Designing a nanobody against a bacterial response regulator

The site on this target, a response regulator from Pseudomonadota, poses a problem of mixed chemistry. Its largely helical surface sets nonpolar side chains among charged ones, many of them acidic, so a binder must cover the former without cutting the latter off from water or a polar partner. All structures and outcomes here come from a model that predicts structure, and no binding has been measured.

Target sequence: MEHKLMARTTASTTVVVLDDELFNIEWLLDFLTAQGYETIPSSSASEAIEIVSEEIYRALILDLNVPMSSDLIEAAGKLGSVYKKYPGLFVARTARNAGYRDRQIIIYSVHRDVEVAQEASRLGITYILKGRPAELKSEIDAVLSFDPTTAKE

Starting nanobody: QVQLVESGGGLVQAGGSLRLSCAASERIFRIGAMGWFRQAPGKEREFVAAINLSDGSTDYADSVKGRFTISRDNNKNTISLQMNSLKPEDTAVYYCAASLVPVLWSLEGIYAHWGQGTQVTVSS

Backbone model:
Amino acid sequence: MEHKLMARTTASTTVVVLDDELFNIEWLLDFLTAQGYETIPSSSASEAIEIVSEEIYRALILDLNVPMSSDLIEAAGKLGSVYKKYPGLFVARTARNAGYRDRQIIIYSVHRDVEVAQEASRLGITYILKGRPAELKSEIDAVLSFDPTTAKE
Amino acid sequence: QVQLVESGGGLVQAGGSLRLSCAASERIFRIGAMGWFRQAPGKEREFVAAINLSDGSTDYADSVKGRFTISRDNNKNTISLQMNSLKPEDTAVYYCAASLVPVLWSLEGIYAHWGQGTQVTVSS
């Protein structure tokens, strides 16, 4: 059993967004900025893993299909085939291990995949399909209204 | 933002010993894996040893098994590499590295954080 670290948010006004096609989510970046948040865009699994290791940001919004290096693909495969197939889920797993809690991690993807949904549920990760901006905005509002790291000590 | 600080390199005669140390941030040290890589002039950087900071399990390159020991000090957030029976072939710059990926620690590409390196020179 892996030990799960629970960490406090250290960059409370910053949201990380992982998507290698950022043009398709410019509305999301604008929405977050209008809410007063700084955004850190990321376009690959390697870049995102480095970013999440540096701070505990307020929230992460992760696309499933992003570039991933051959070494990370091999490592993801050791954890499970679903992580090899969906780099964004591998980033989510890595962020959970780094101490990101509860609804701080959102997967936002064009695909509904049963294995992704099962693994997201096991990890407590919110999974939202692209093409539903109202649903994502509603979920973002809910996530950002309460920082879960101020819960029990 | 610098997370890894190496120390302990130097010049030693063949058959001698050195101990390298690397200090890490508390966050990295609690859930990551840390390791040592080395690079001799004109060669690719190669894996030496790694330790899982959650459960203490270790992995070693075949070329150093039985001679090198990686260890951790949870109180000081450091890992160390005890290098015994040193050979001229061990001469290299030794790099400390850290990863949040909990598998395949011999793969250089899983490590997101690297120290600046410390020189180890083994004379004949």

Residues are numbered sequentially along each chain, rather than by an antibody scheme. Every substitution is in the binder, and each trial is compared with the parent sequence, the best design up to that point.

1. What does p.Ser54Asp + p.Ala112Val do? The variant is more likely to bind, by the model, and becomes the parent sequence. In CDR3, Val112 meets target Glu50 as alanine does, but offers more nonpolar surface. In CDR2, Asp54 grazes target His3, whereas serine has no stable contact. Either change could be responsible.

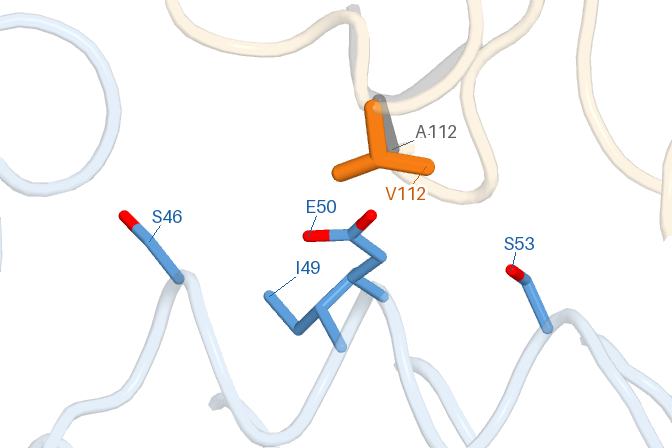
The p.Ala112Val substitution near target Ile49, Glu50 and Ser53, with the old side chain gray, the new one orange and target residues blue. These views use one predicted model apiece and draw its polar contacts as dashes; the discussion ignores those that don't recur across predictions.

2. How does p.Pro102Leu + p.Leu107Lys fare in CDR3? It is predicted to be neutral, and the parent sequence stays. Binder positions 102 and 103 both lose target Leu79, while Lys107 keeps target Asp71 but gives up Glu74. A new contact between binder Arg27 and target Ser53, or lysine's charge near acidic residues, may offset these losses.

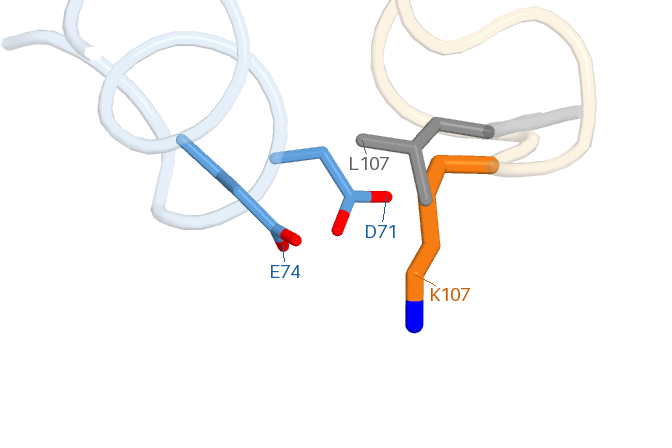
The p.Leu107Lys substitution with target Asp71 and Glu74.

3. What follows from p.Asp54Glu + p.Val103Ala? The pair is predicted to be deleterious and is dropped. Binder Val103 rests against target Ala75, Lys78 and Leu79; alanine only brushes the first two, probably leaving a nonpolar patch underfilled. Binder Glu54 also loses the faint contact with target His3.

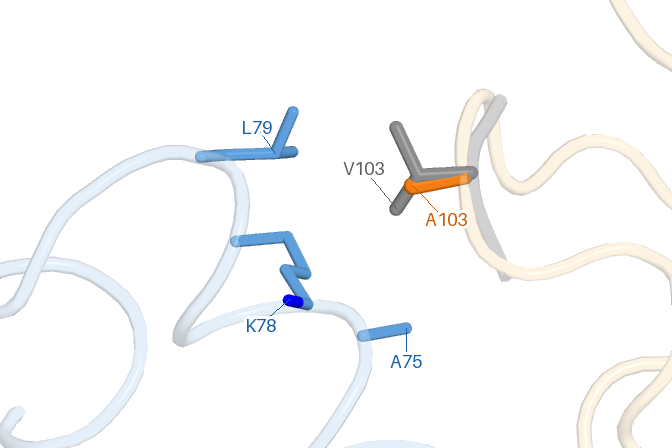
The p.Val103Ala substitution with target Ala75, Lys78 and Leu79.

4. What is the effect of p.Ala33Val + p.Glu108Pro? This combination is predicted to be beneficial and is carried forward. CDR1 position 33 has no lasting target contact either way, and CDR3 position 108 only skims target Asp71. Proline may stiffen the loop, and it removes a negative charge beside that aspartate. Binder Val112 also gains target Ile49, so the benefit may be indirect.

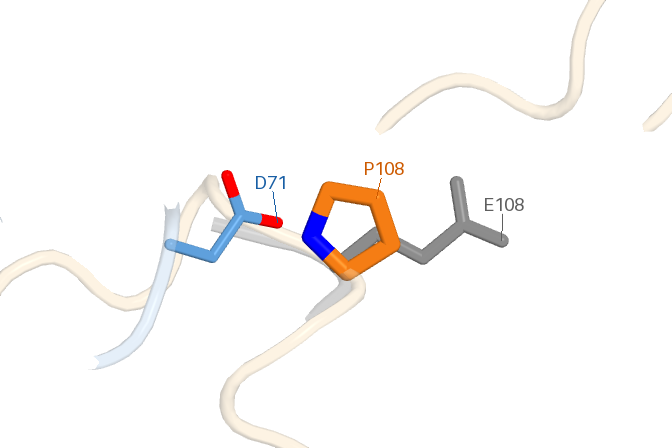
The p.Glu108Pro substitution beside target Asp71.

5. What happens with p.Val33Ala + p.Val112Ala? Restoring both alanines makes the design less likely to bind, by the model, so the valines stay. Binder Ala112 keeps target Glu50 but loses Ile49, as does binder Leu100. Binder Val2 leaves target Glu54, though binder His113 sits closer against target Ser53. Poorer cover of Ile49 is a plausible cause, but an indirect role for position 33 remains possible.

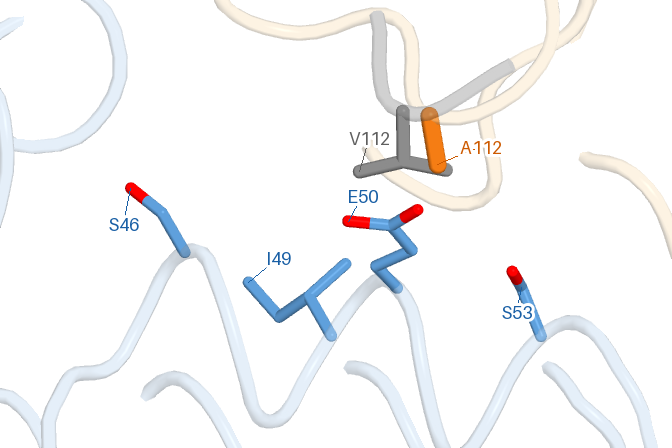
The p.Val112Ala substitution near target Ile49, Glu50 and Ser53.

6. How does p.Asp54Val + p.Ile110Leu compare? It is more likely to bind, by the model, and becomes the parent sequence. In CDR3, Leu110 retains isoleucine's contacts with target Asp71 and Leu72 and adds Ala75, perhaps because it branches farther from the backbone. Binder Ile31 gains target Ala98, while position 54 gives up a glancing contact with target Lys4. The two substitutions' contributions cannot be separated.

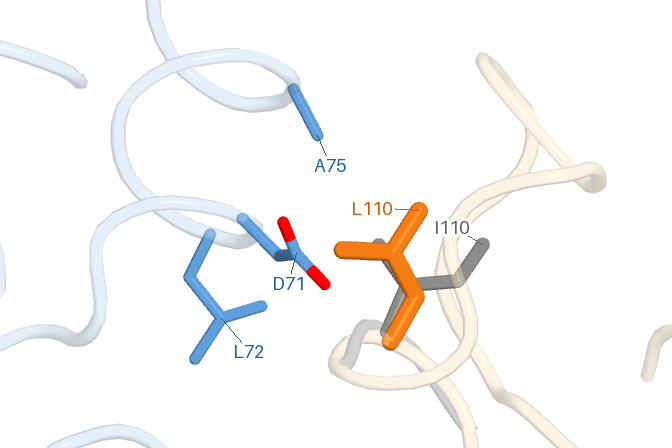
The p.Ile110Leu substitution with target Asp71, Leu72 and Ala75.

7. What does p.Leu107Trp + p.Pro108Gly bring? It is predicted to be strongly deleterious and is discarded. Binder Trp107 still meets target Asp71 and Glu74, but Gly108 loses proline's light touch on Asp71. The binder shifts, and its Arg27 loses target Ile56 and the hydrogen bonds to the backbone of Val52 and Ser53. Added bulk beside a more flexible backbone may unsettle the loop.

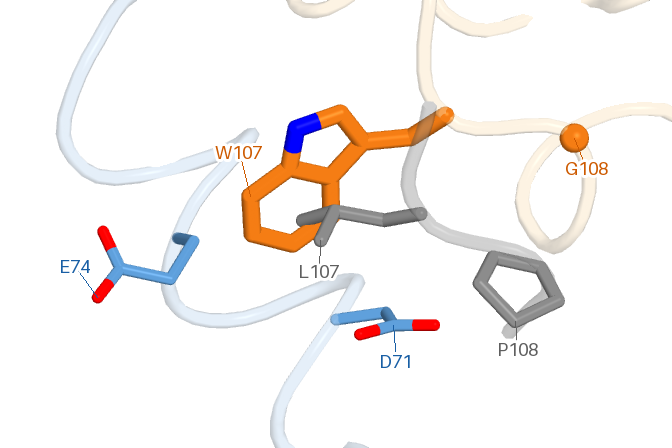
The p.Leu107Trp + p.Pro108Gly substitutions with target Asp71 and Glu74.

8. How does CDR3 respond to p.Gly109Arg + p.His113Gln? The variant is much less likely to bind, by the model, and is not kept. Binder Gly109 hydrogen-bonds through its backbone to target Asp71, whereas arginine hardly reaches that residue despite its opposite charge. Binder Gln113 preserves the hydrogen bond to target Ser53 but loses histidine's contacts with Glu50 and Glu54. Binder Arg27, Leu107 and Leu110 also shed contacts, suggesting a wider disturbance.

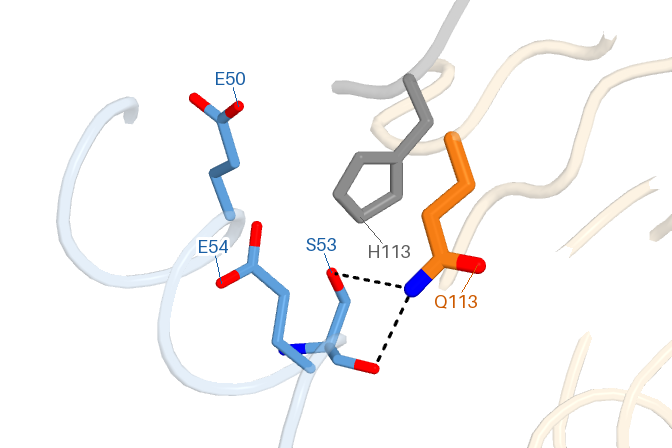
The p.His113Gln substitution with target Glu50, Ser53 and Glu54.

9. What comes of p.Leu100His + p.Val101Trp? This CDR3 pair is predicted to be severely deleterious, and the parent sequence stands. There, Leu100 lies against target Ile49, Val52, Ser53 and Thr94, and Val101 against target Phe90. The model cannot place the variant reliably, so its contacts are unknown; a polar ring and a bulky one may fit this largely nonpolar surface poorly.

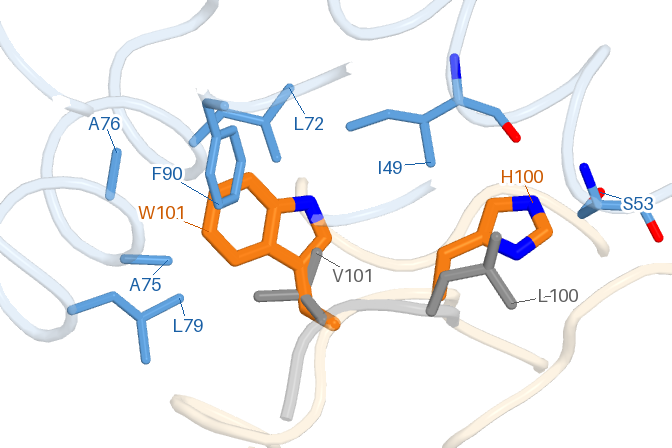
The p.Leu100His + p.Val101Trp substitutions overlaid on the parent pose, near target Ile49, Ser53 and Phe90.

10. Where does p.Leu107Ile + p.Leu110Arg lead? The design is far less likely to bind, by the model, and is set aside. No dependable complex emerges, leaving the new contacts unknown. Arginine might seem suited to target Asp71, but it replaces a leucine that also covers target Leu72 and Ala75, where a charge is probably costly. Reshaping position 107, beside target Asp71 and Glu74, may contribute too.

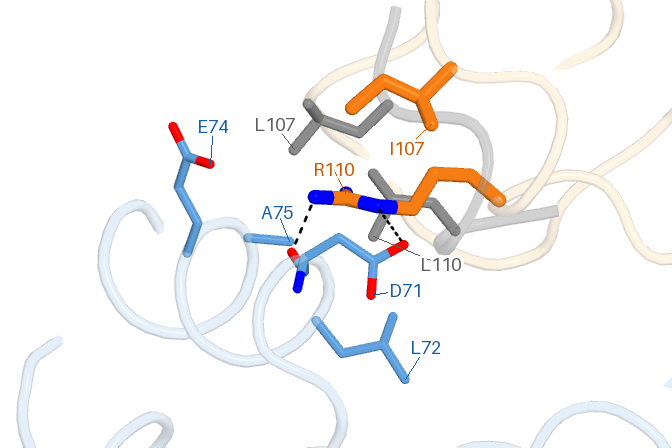
The p.Leu107Ile + p.Leu110Arg substitutions with target Asp71, Leu72, Glu74 and Ala75.

11. What does p.Pro102Gln + p.Leu104Ile do to the design? It is predicted to be deleterious, so the parent sequence is retained. Binder Gln102 loses proline's contact with target Leu79, while Ile104 keeps target Glu74 and Ala75 and adds Lys78. The contacts do not settle the cause, since Leu79 is also lost in trial 2 without a net penalty.

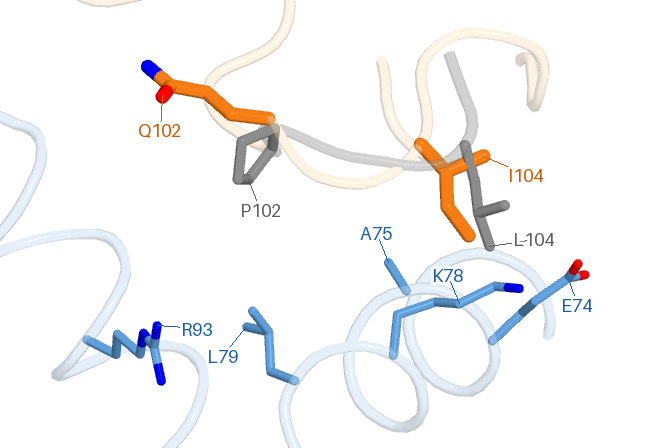
The p.Pro102Gln + p.Leu104Ile substitutions with target Glu74, Ala75, Lys78 and Leu79.

12. How does p.Leu110Gly + p.Val112Lys perform? Predicted to be highly deleterious, it goes no further. The variant's placement is too uncertain to assign contacts. Glycine removes the side chain covering target Asp71, Leu72 and Ala75. Lysine could in principle pair with target Glu50, valine's neighbor, but any such attraction appears insufficient here.

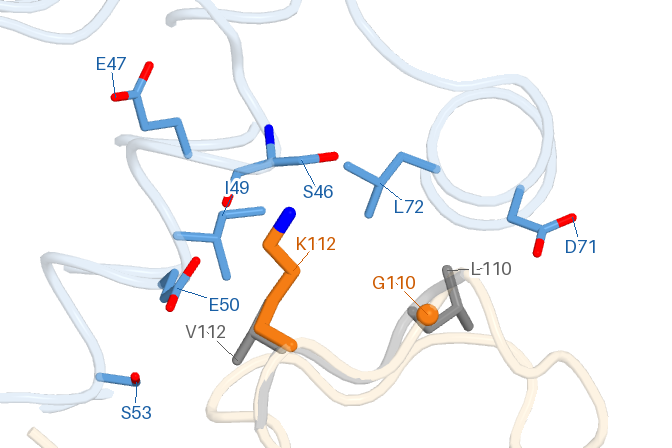
The p.Leu110Gly + p.Val112Lys substitutions overlaid on the parent pose, near target Ile49, Glu50, Asp71 and Leu72.

13. What results from p.Val103Phe + p.Leu110Asp? This variant is much less likely to bind, by the model, and is dropped. It has no trustworthy pose. Phenylalanine may crowd valine's place against target Ala75, Lys78 and Leu79, while aspartate would put a negative charge beside target Asp71 and nonpolar Leu72. Either could account for the result.

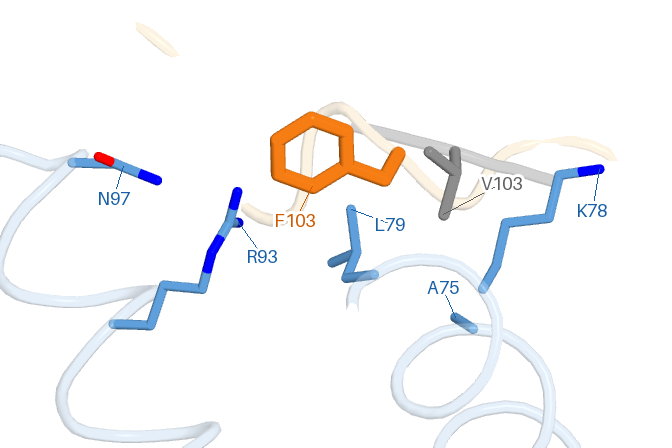
The p.Val103Phe substitution overlaid on the parent pose, near target Ala75, Lys78 and Leu79.

14. What is the outcome of p.Ile28Val + p.Leu100Trp? The pair is predicted to be strongly deleterious and is not adopted. In CDR1, Val28 loses isoleucine's contact with target Ser53. Binder Trp100 keeps Ser53 but trades target Ile49, Val52 and Thr94 for Asn97 and Ala98, suggesting that it cannot occupy leucine's space. The hydrogen bond from binder Gly109 to target Asp71 also disappears.

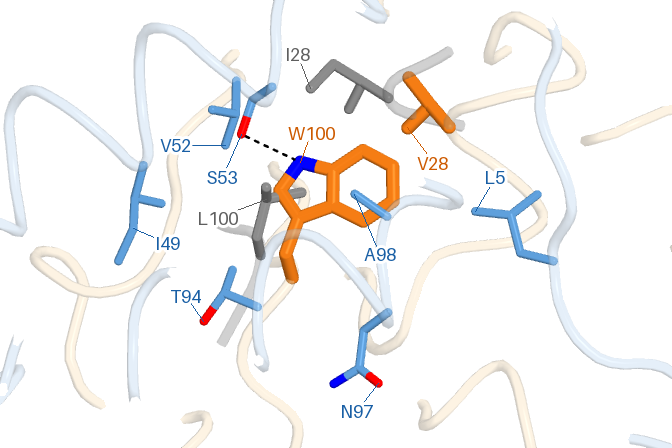
The p.Ile28Val + p.Leu100Trp substitutions with target Ile49, Val52, Ser53, Thr94, Asn97 and Ala98.

15. What does p.Leu100Ser + p.Val101Leu change? It leaves the design far less likely to bind, by the model, and the parent sequence stays. The new contacts cannot be read from so uncertain a complex. Serine is probably too small and polar to cover target Ile49 and Val52, and leucine may fit target Phe90 less well than valine does.

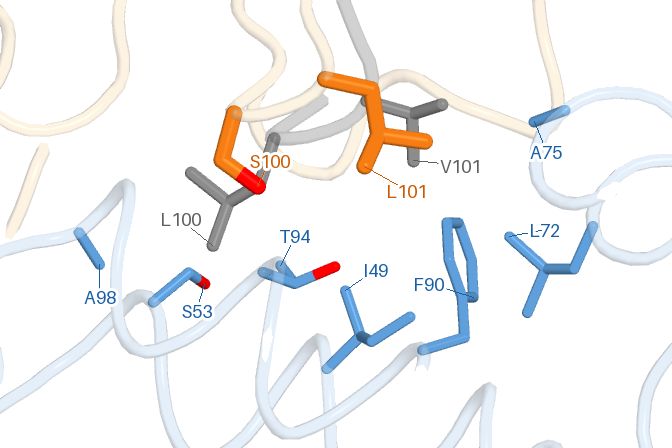
The p.Leu100Ser + p.Val101Leu substitutions near target Ile49, Ser53, Phe90 and Thr94.

The best design overall comes from trial 6 and differs from the start by p.Ala33Val + p.Ser54Val + p.Glu108Pro + p.Ile110Leu + p.Ala112Val. It is far more likely to bind, by the model, and its interface is predicted with confidence.

Final nanobody: QVQLVESGGGLVQAGGSLRLSCAASERIFRIGVMGWFRQAPGKEREFVAAINLVDGSTDYADSVKGRFTISRDNNKNTISLQMNSLKPEDTAVYYCAASLVPVLWSLPGLYVHWGQGTQVTVSS

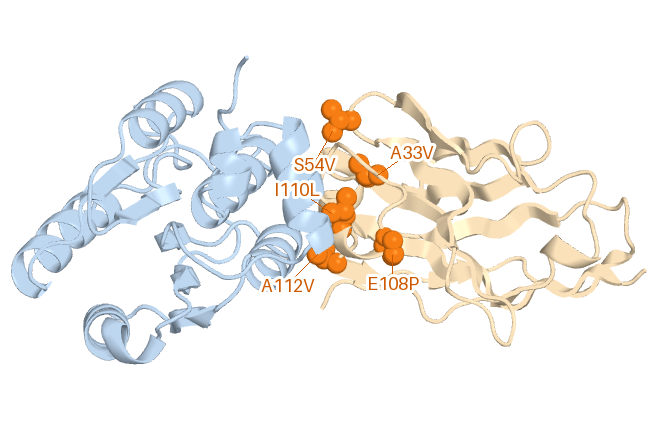
The whole final complex, with the target pale blue, the binder pale orange and the side chains that differ from the start shown as orange spheres.

The predictions favor a CDR3 that lays medium-sized aliphatic side chains across the target's helices. Binder Leu100 covers target Ile49, Val52 and Thr94; Val101 meets target Phe90; Val103 meets target Ala75, Lys78 and Leu79; and Leu110 covers target Leu72 and Ala75. The favored designs also carry proline at binder position 108 and valine at 112, beside target Glu50.

Polar anchors complete the modelled interface: the binder's Gly109 backbone bonds to target Asp71, its His113 to target Ser53, and its Arg27 to the backbone of target Val52, Ser53 and Ala98. Because substitutions come in pairs, conclusions about single positions remain inferences. With that caution, the predictions favor preserving these anchors and avoiding large rings at binder positions 100, 101, 103 and 107, smaller side chains at 100, 103 and 110, and charges at 109 and 110, even with acidic target residues nearby.